User: The target is ribose 5-phosphate isomerase from Clostridium.

Target sequence: MVKVDGMYKNDYVKVLSIICRYYGTNENQFYELLKNKEKKFLLLLILKNNNILDNYELINMLGIGSFKKMKSNIKTAEEKFLINSYFRKEYVELEENIKKQID

Starting antibody Fv: VH: EVQLVQSGAEVKKPGASVKVSCKASGYSFEDYYMHWVRQAPGQGLEWIGYILPWYGITTYARKFQGRVTMTADTSTSTVYMELSSLRSEDTAVYYCARSEYFRAGALDYWGQGTLVTVSS VL: DVQVTQSPSSLSASVGDRVTITCRSSQSLLSFLGINVLSWYLHKPGKAPQLLIYEASKRASGVPDRFSGSGSGTDFTLTISSLQPEDFATYYCQQGYDKPYTFGQGTKVEIK

Predicted starting complex, target first:
Amino acid sequence: MVKVDGMYKNDYVKVLSIICRYYGTNENQFYELLKNKEKKFLLLLILKNNNILDNYELINMLGIGSFKKMKSNIKTAEEKFLINSYFRKEYVELEENIKKQID
Amino acid sequence: EVQLVQSGAEVKKPGASVKVSCKASGYSFEDYYMHWVRQAPGQGLEWIGYILPWYGITTYARKFQGRVTMTADTSTSTVYMELSSLRSEDTAVYYCARSEYFRAGALDYWGQGTLVTVSS
Amino acid sequence: DVQVTQSPSSLSASVGDRVTITCRSSQSLLSFLGINVLSWYLHKPGKAPQLLIYEASKRASGVPDRFSGSGSGTDFTLTISSLQPEDFATYYCQQGYDKPYTFGQGTKVEIK
């Protein structure tokens, strides 16, 4: 996880720490989670809905190196939210934790 | 060829609003950030914020939060910046500038600038 | 906010001189991708700013190779190896590491 001075501008750090706490992982174990496609889509949807999608370094870390690919992956994540009840349940639980801790 | 063409100079009174346009051509308009940067007389460059037209997300420097609004019209490839509650210190040349999504912090093409004068 | 400070504020030089402008950041500009997110711009009165250098050391398209950038972390340098008459301008460094993006105060380069 990248450390950045001026923490007030790095809401993604707070969001990622909440996700790590939800899965019971440290930073290294979190990177292993990102090898799982379902967790990558989940994270991507969380970033979109929390207005952090402009963090292009994090998008690049997800293996997304083009703007076209990012748009395609967002669409896939939104479809999974609509179709897959397990994906939707995880998303809702994580989003509720984020809203409780971020004003 | 990438081009950013801005609207003409404006003269405003304190308390008014100004809306400056920036028409883009020569690239995929939706996929690039559009920034606004200003330069007051005798001063350096000051970043105001940006918009990513595809997503509609905006980010403004805190100094301008609440007074600035950026919008994009994809049908005309035009970004607008509206600054309200104008004061004399808002007198400046306002530039639009773009950046690539994966290089948001590097402003590779700039508009010609729009002088906004705020005087009583 | 991340601040960047340039030195000198102004200088006078002759055609053919080597010119060096420094930029110091209040925080490291090195991203986790290993990229120094610092840009240099040239600005002439009445014209739009022009990107010269991005990511500390990469020349923008069409920029002559007499312009070079170097540095990492907090300390950066723009070098003009052989100053030309068209190079009189104000030069700005700008950090793109964290929002709000910020510019140095500028360095005015005057040709003798």

All structures and binding outcomes here are predicted from a modeled interface, not measured.

With each chain numbered sequentially, H: for heavy and L: for light, what do H:Y55E and H:F102S do?

Expert: The pair ranks far worse than the start. H:Tyr55 lies against the target's Lys48 and Leu53, while H:Phe102 in CDR-H3 covers its Tyr56, Ile59, Asn60, Gly65 and Ser66. Trading both rings for polar side chains probably removes useful packing, but the variant cannot be placed reliably, so its contacts are unknown.

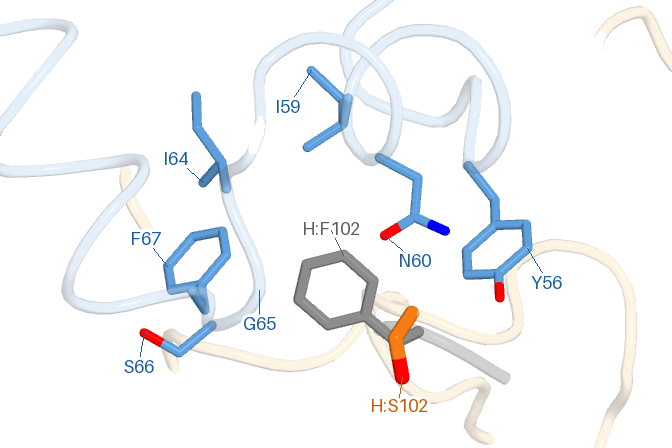
H:F102S is shown near target Tyr56, Ile59 and Asn60, with the old side chain gray, the new one orange and target residues blue. Throughout, dashed lines are the polar contacts of just the one model drawn; the text follows the consensus of the predictions, so the two can differ.

User: What about H:D31E?

Expert: It ranks better and becomes the running best. In CDR-H1, H:Asp31 touches target Phe67 and forms a salt bridge with target Lys71. The longer glutamate keeps the first contact and loses the bridge, while H:Leu52 gains contact with target Asp54. The bridge seems dispensable, though these contacts do not clearly explain the gain.

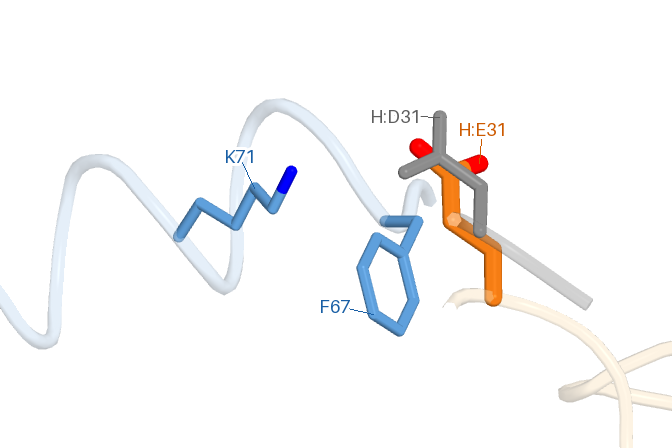
H:D31E is shown beside target Phe67 and Lys71.

User: On that design, how do H:I57R and H:F102L fare?

Expert: They rank far worse. H:Ile57 in CDR-H2 rests on target Leu53 and Asp54, and H:Phe102 spreads across the target patch around Ile59 and Gly65. The variant has no trustworthy pose. Either the long, charged arginine or the loss of the ring could be responsible.

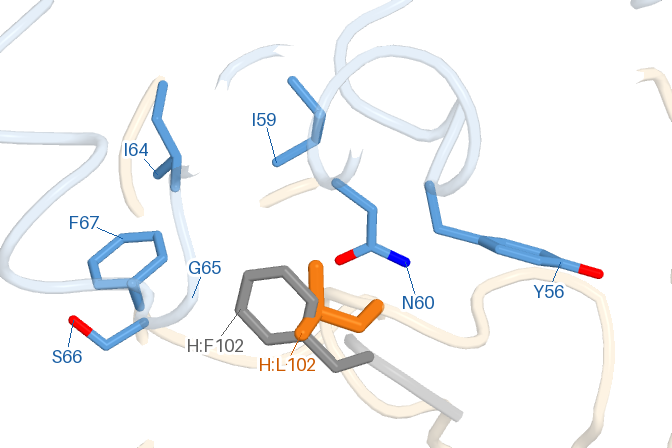
H:F102L appears with target Tyr56, Ile59, Gly65 and Ser66.

User: And H:Y50N alone?

Expert: This replacement ranks far worse. H:Tyr50 in CDR-H2 both presses against target Asp54 and hydrogen-bonds to it, whereas asparagine makes no lasting contact. The pose shifts and H:Leu52 also leaves that aspartate, which a new hydrogen bond from L:Ser31 to target Glu57 does not offset. Asparagine can donate hydrogen bonds, but is probably too short to do so here.

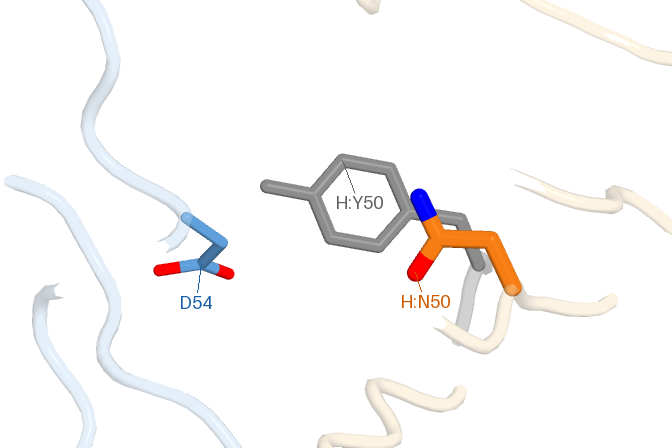
H:Y50N is shown next to target Asp54.

User: What happens with H:Y101A and H:F102V?

Expert: The design ranks far worse. H:Tyr101 hydrogen-bonds to the backbone of target Leu53 and nestles among the target's Leu53, Tyr56, Ile59, Phe67 and Met70, with H:Phe102 alongside. Alanine and valine likely leave much of this mostly hydrophobic surface uncovered, although no reliable pose is available to confirm it.

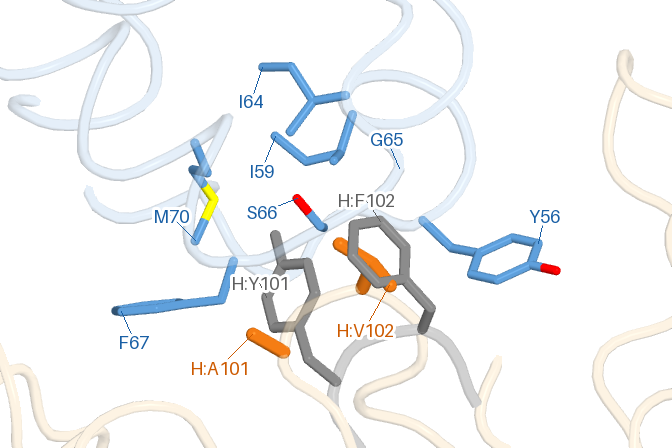
H:Y101A and H:F102V appear among target Tyr56, Ile59, Phe67 and Met70.

User: How about H:L52N with L:L33I?

Expert: That also ranks far worse. In the running best, H:Leu52 touches target Asp54, and L:Leu33 in CDR-L1 touches target Glu57 and Asn60. One replacement adds polarity and the other moves a branch closer to the backbone. With the variant's placement uncertain, the contacts cannot say which matters.

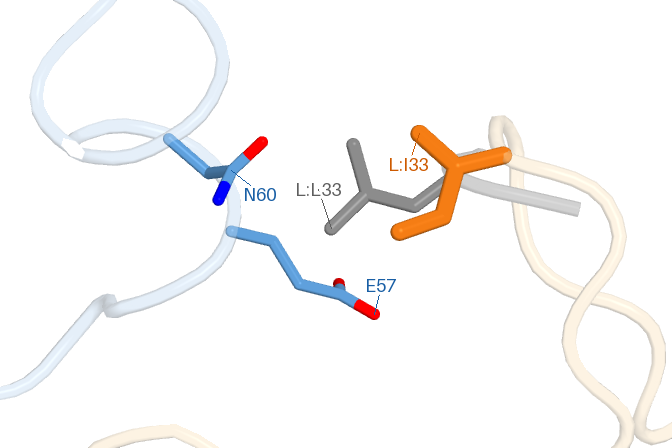
L:L33I is laid onto the earlier design's pose beside target Glu57 and Asn60.

User: The next step combines H:Y33F, H:Y55S and H:T59R. Where does it land?

Expert: It ranks better, and all three replacements enter the running best. H:Thr59 in CDR-H2 offers a hydrogen bond to target Asp54. Arginine forms a salt bridge there instead, hydrogen-bonds to the backbone of target Asn51 and reaches target Tyr8. Meanwhile L:Lys99 gives up its own bridge to that aspartate, and H:Phe102 gains contact with target Asn60.

H:Phe33 still touches target Asp54 but lacks the hydroxyl that bonds to its backbone, and H:Ser55 loses the tyrosine's packing. Since those two only shed contacts, arginine is the likeliest source of the gain, but this step does not isolate it.

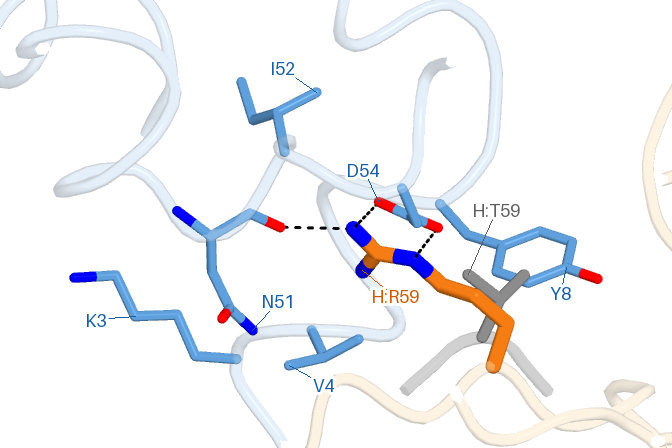
H:T59R is shown with target Tyr8, Asn51 and Asp54.

User: What do H:L52R, H:R59G and L:D98P do?

Expert: Together they rank far worse. Glycine removes the side chain linking H:Arg59 to target Tyr8, Asn51 and Asp54. H:Leu52 only grazes target Leu53 and Asp54, as L:Asp98 does target Lys9, but arginine could crowd the first site and proline could distort CDR-L3. These remain guesses, because no dependable pose emerges.

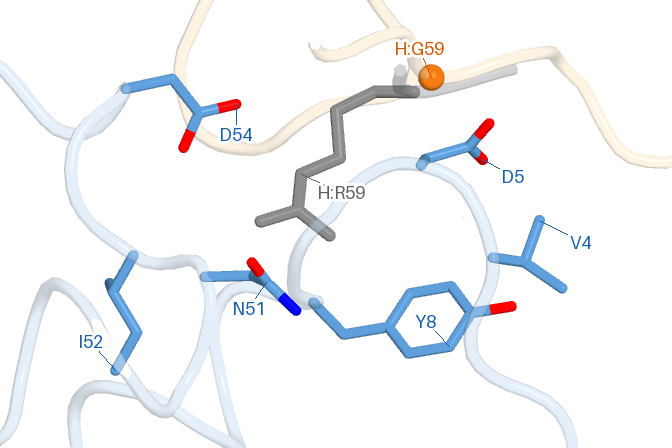
H:R59G appears near target Asp5, Tyr8, Asn51 and Asp54.

User: And H:W54F with H:Y101P?

Expert: This pair ranks far worse too. Phenylalanine keeps the contacts of H:Trp54 with target Phe67, Met70 and Lys71, but misses the target's Leu53 and Ile74. Proline loses both the packing and the hydrogen bond of H:Tyr101. Nearby, H:Phe102 leaves target Asn60 and H:Ala104 leaves target Tyr56, suggesting a disturbed CDR-H3, though the smaller CDR-H2 ring may contribute.

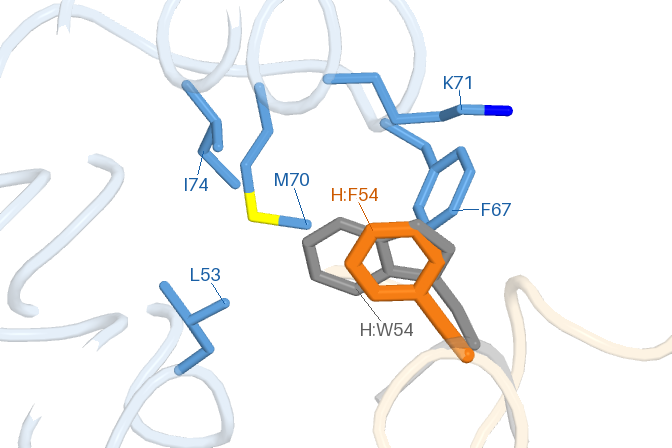
H:W54F is shown against target Leu53, Phe67, Met70, Lys71 and Ile74.

User: What comes of H:W54G, H:A104Y and L:L33H?

Expert: The combination ranks worse. Glycine gives up all the packing of H:Trp54 around target Phe67. H:Tyr104 keeps alanine's contact with target Tyr56 and adds target Glu57, while L:His33 loses that glutamate and retains target Asn60. The added ring may not repay the missing tryptophan, but the effects cannot be separated.

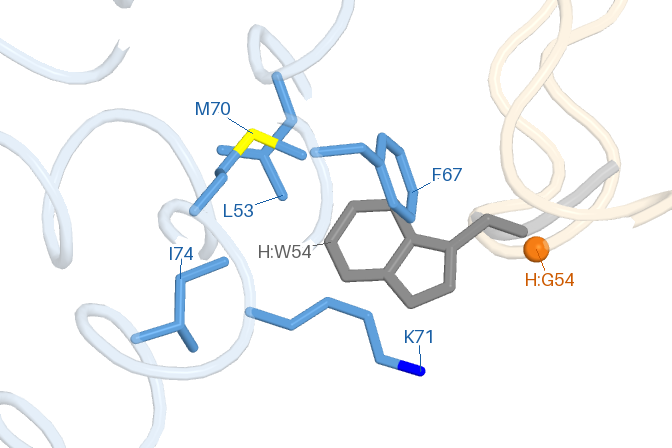
H:W54G appears with target Leu53, Phe67 and Ile74.

User: How do H:F102L and L:K99Q compare with the running best?

Expert: They rank worse. H:Leu102 still meets target Ile59 and Gly65 but loses the ring's contacts with the target's Asn60, Ile64 and Ser66. L:Gln99 touches target Tyr8, just as lysine does. Reduced CDR-H3 coverage is the more visible explanation, although the lost charge could also count.

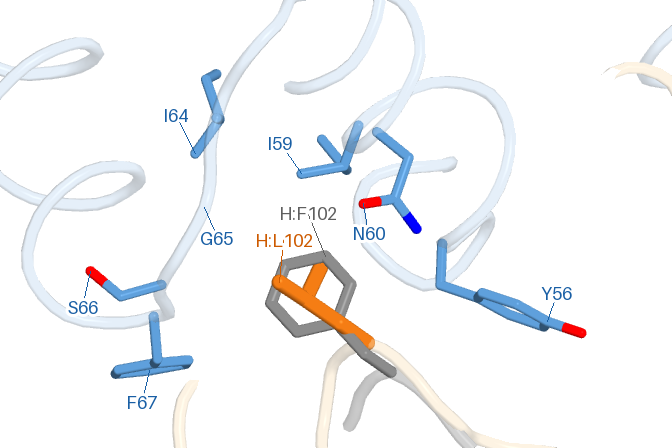
H:F102L is shown beside target Ile59, Asn60, Ile64, Gly65 and Ser66.

User: What about H:F33Y plus H:G105Y?

Expert: This step ranks better and gives the new running best. H:Gly105 in CDR-H3 has no stable contact, whereas tyrosine reaches target Tyr56. The restored H:Tyr33 touches target Asp54 as phenylalanine does, without recovering its earlier hydrogen bond.

Elsewhere, H:Phe102 gains a backbone hydrogen bond to target Asn60 and trades target Ile64 for Met70, and L:Ser31 meets target Tyr56. H:Trp54 loses that methionine, and H:Tyr101 that tyrosine. New aromatic packing plausibly helps, but neither replacement is tested alone.

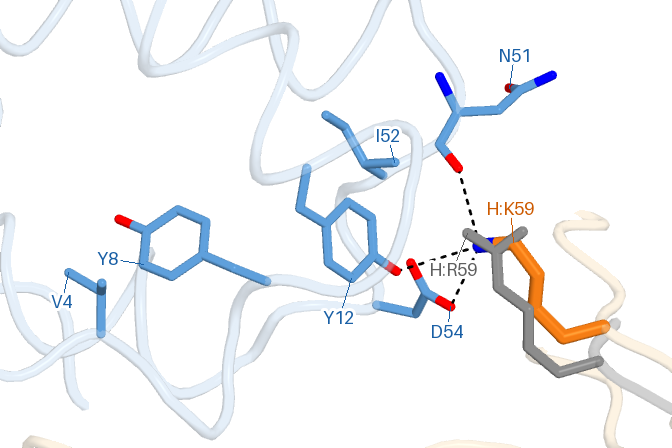
H:R59K, a separate replacement, is shown near target Tyr8, Asn51 and Asp54.

User: That comparison skips a step. Just before H:F33Y and H:G105Y, how do H:L52I, H:R59K and L:F32W fare against the running best of that point?

Expert: They rank far worse and are dropped. H:Lys59 keeps the salt bridge to target Asp54 but loses arginine's contacts with target Asn51 and Tyr8. H:Ile52 rests on the aspartate that leucine only brushes. L:Trp32 retains target Glu57 and Met61 but exchanges the target's Tyr12 for Lys3 and Met7. Lysine may lack the hydrogen-bonding reach of arginine, or the larger ring may fit poorly. H:F33Y and H:G105Y, which follow, are the pair carried forward.

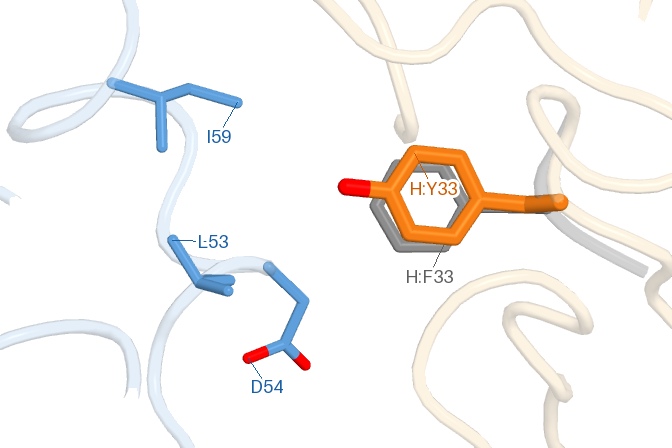
H:F33Y appears beside target Leu53, Asp54 and Ile59.

User: With those two tyrosines in place, what does H:F102I do?

Expert: It ranks worse. Isoleucine keeps target Gly65 and Ser66 but loses the target's Ile59, Asn60 and Met70, along with the backbone hydrogen bond. H:Tyr33 regains its bond to the backbone of target Asp54, without making up the difference. As a lone replacement, this is the clearest sign that the patch suits a broad, flat ring better than a smaller, branched side chain.

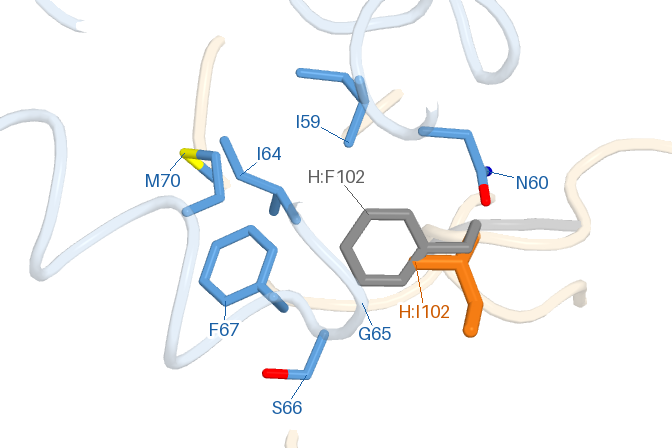
H:F102I is shown among target Ile59, Asn60, Gly65, Ser66 and Met70.

User: And H:Y105M with L:F32K?

Expert: The result ranks worse. Methionine does not hold the contact that H:Tyr105 makes with target Tyr56. L:Lys32 preserves the packing and backbone hydrogen bond to target Glu57 and adds a salt bridge to target Glu27, but loses phenylalanine's contacts with target Tyr12 and Val13. The new charge pair apparently cannot compensate for removing both rings.

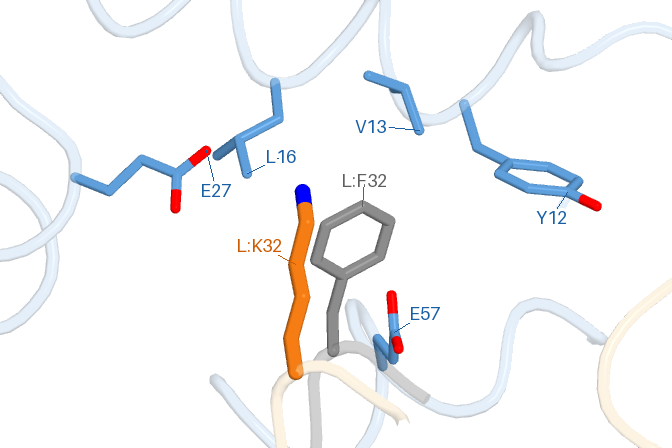
L:F32K appears with target Tyr12, Val13, Glu27 and Glu57.

User: What is the effect of H:I57W?

Expert: It ranks far worse. Tryptophan keeps isoleucine's contacts with target Asn51, Leu53 and Asp54, reaches target Lys48 and hydrogen-bonds to the asparagine. However, packing is lost between H:Tyr50 and target Asp54, H:Trp54 and target Leu53, and H:Phe102 and target Met70. The bulky ring probably gains its contacts by displacing more useful ones.

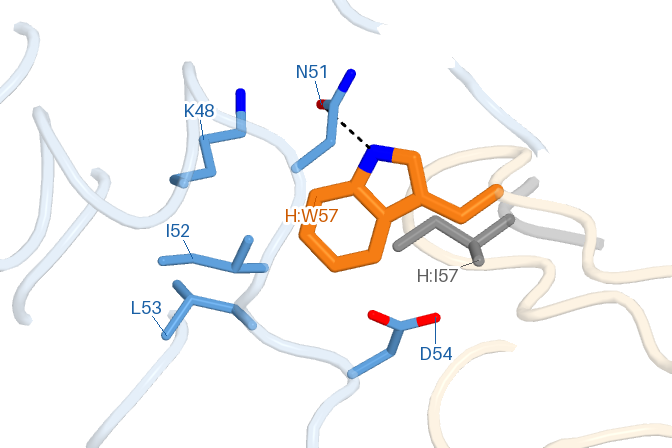
H:I57W is shown near target Lys48, Asn51, Leu53 and Asp54.

User: Which design is best overall?

Expert: The one carrying H:D31E, H:Y55S, H:T59R and H:G105Y, with H:Tyr33 restored. It ranks far better than the start, and its interface is predicted with confidence.

Final sequence: VH: EVQLVQSGAEVKKPGASVKVSCKASGYSFEEYYMHWVRQAPGQGLEWIGYILPWSGITRYARKFQGRVTMTADTSTSTVYMELSSLRSEDTAVYYCARSEYFRAYALDYWGQGTLVTVSS VL: DVQVTQSPSSLSASVGDRVTITCRSSQSLLSFLGINVLSWYLHKPGKAPQLLIYEASKRASGVPDRFSGSGSGTDFTLTISSLQPEDFATYYCQQGYDKPYTFGQGTKVEIK

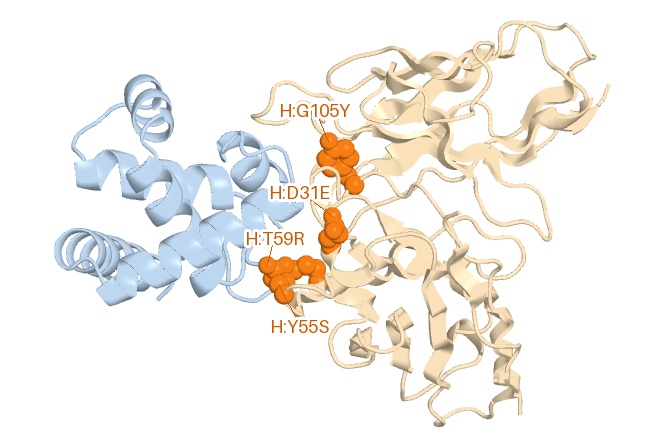
The whole final complex shows the target in pale blue, the binder in pale orange and side chains that differ from the start as orange spheres.

User: What does this target want from a binder?

Expert: The predictions favor an aromatic core of H:Trp54, H:Tyr101 and H:Phe102 over the target's hydrophobic Leu53, Ile59, Phe67, Met70 and Ile74. Around target Asp54, they favor long side chains that donate hydrogen bonds: H:Tyr50, and H:Arg59, which in the final design also pairs with target Asp5 and bonds to the backbone of target Asn51. Rings also appear useful at H:Tyr105, against target Tyr56, and at L:Phe32, against target Tyr12 and Val13.

Single replacements support H:Glu31, H:Tyr50, H:Ile57 and H:Phe102, while the other preferences rest on combined changes. The predictions argue against shrinking the core rings, shortening H:Tyr50 or putting a bulky residue in place of H:Ile57, even one that makes new contacts of its own.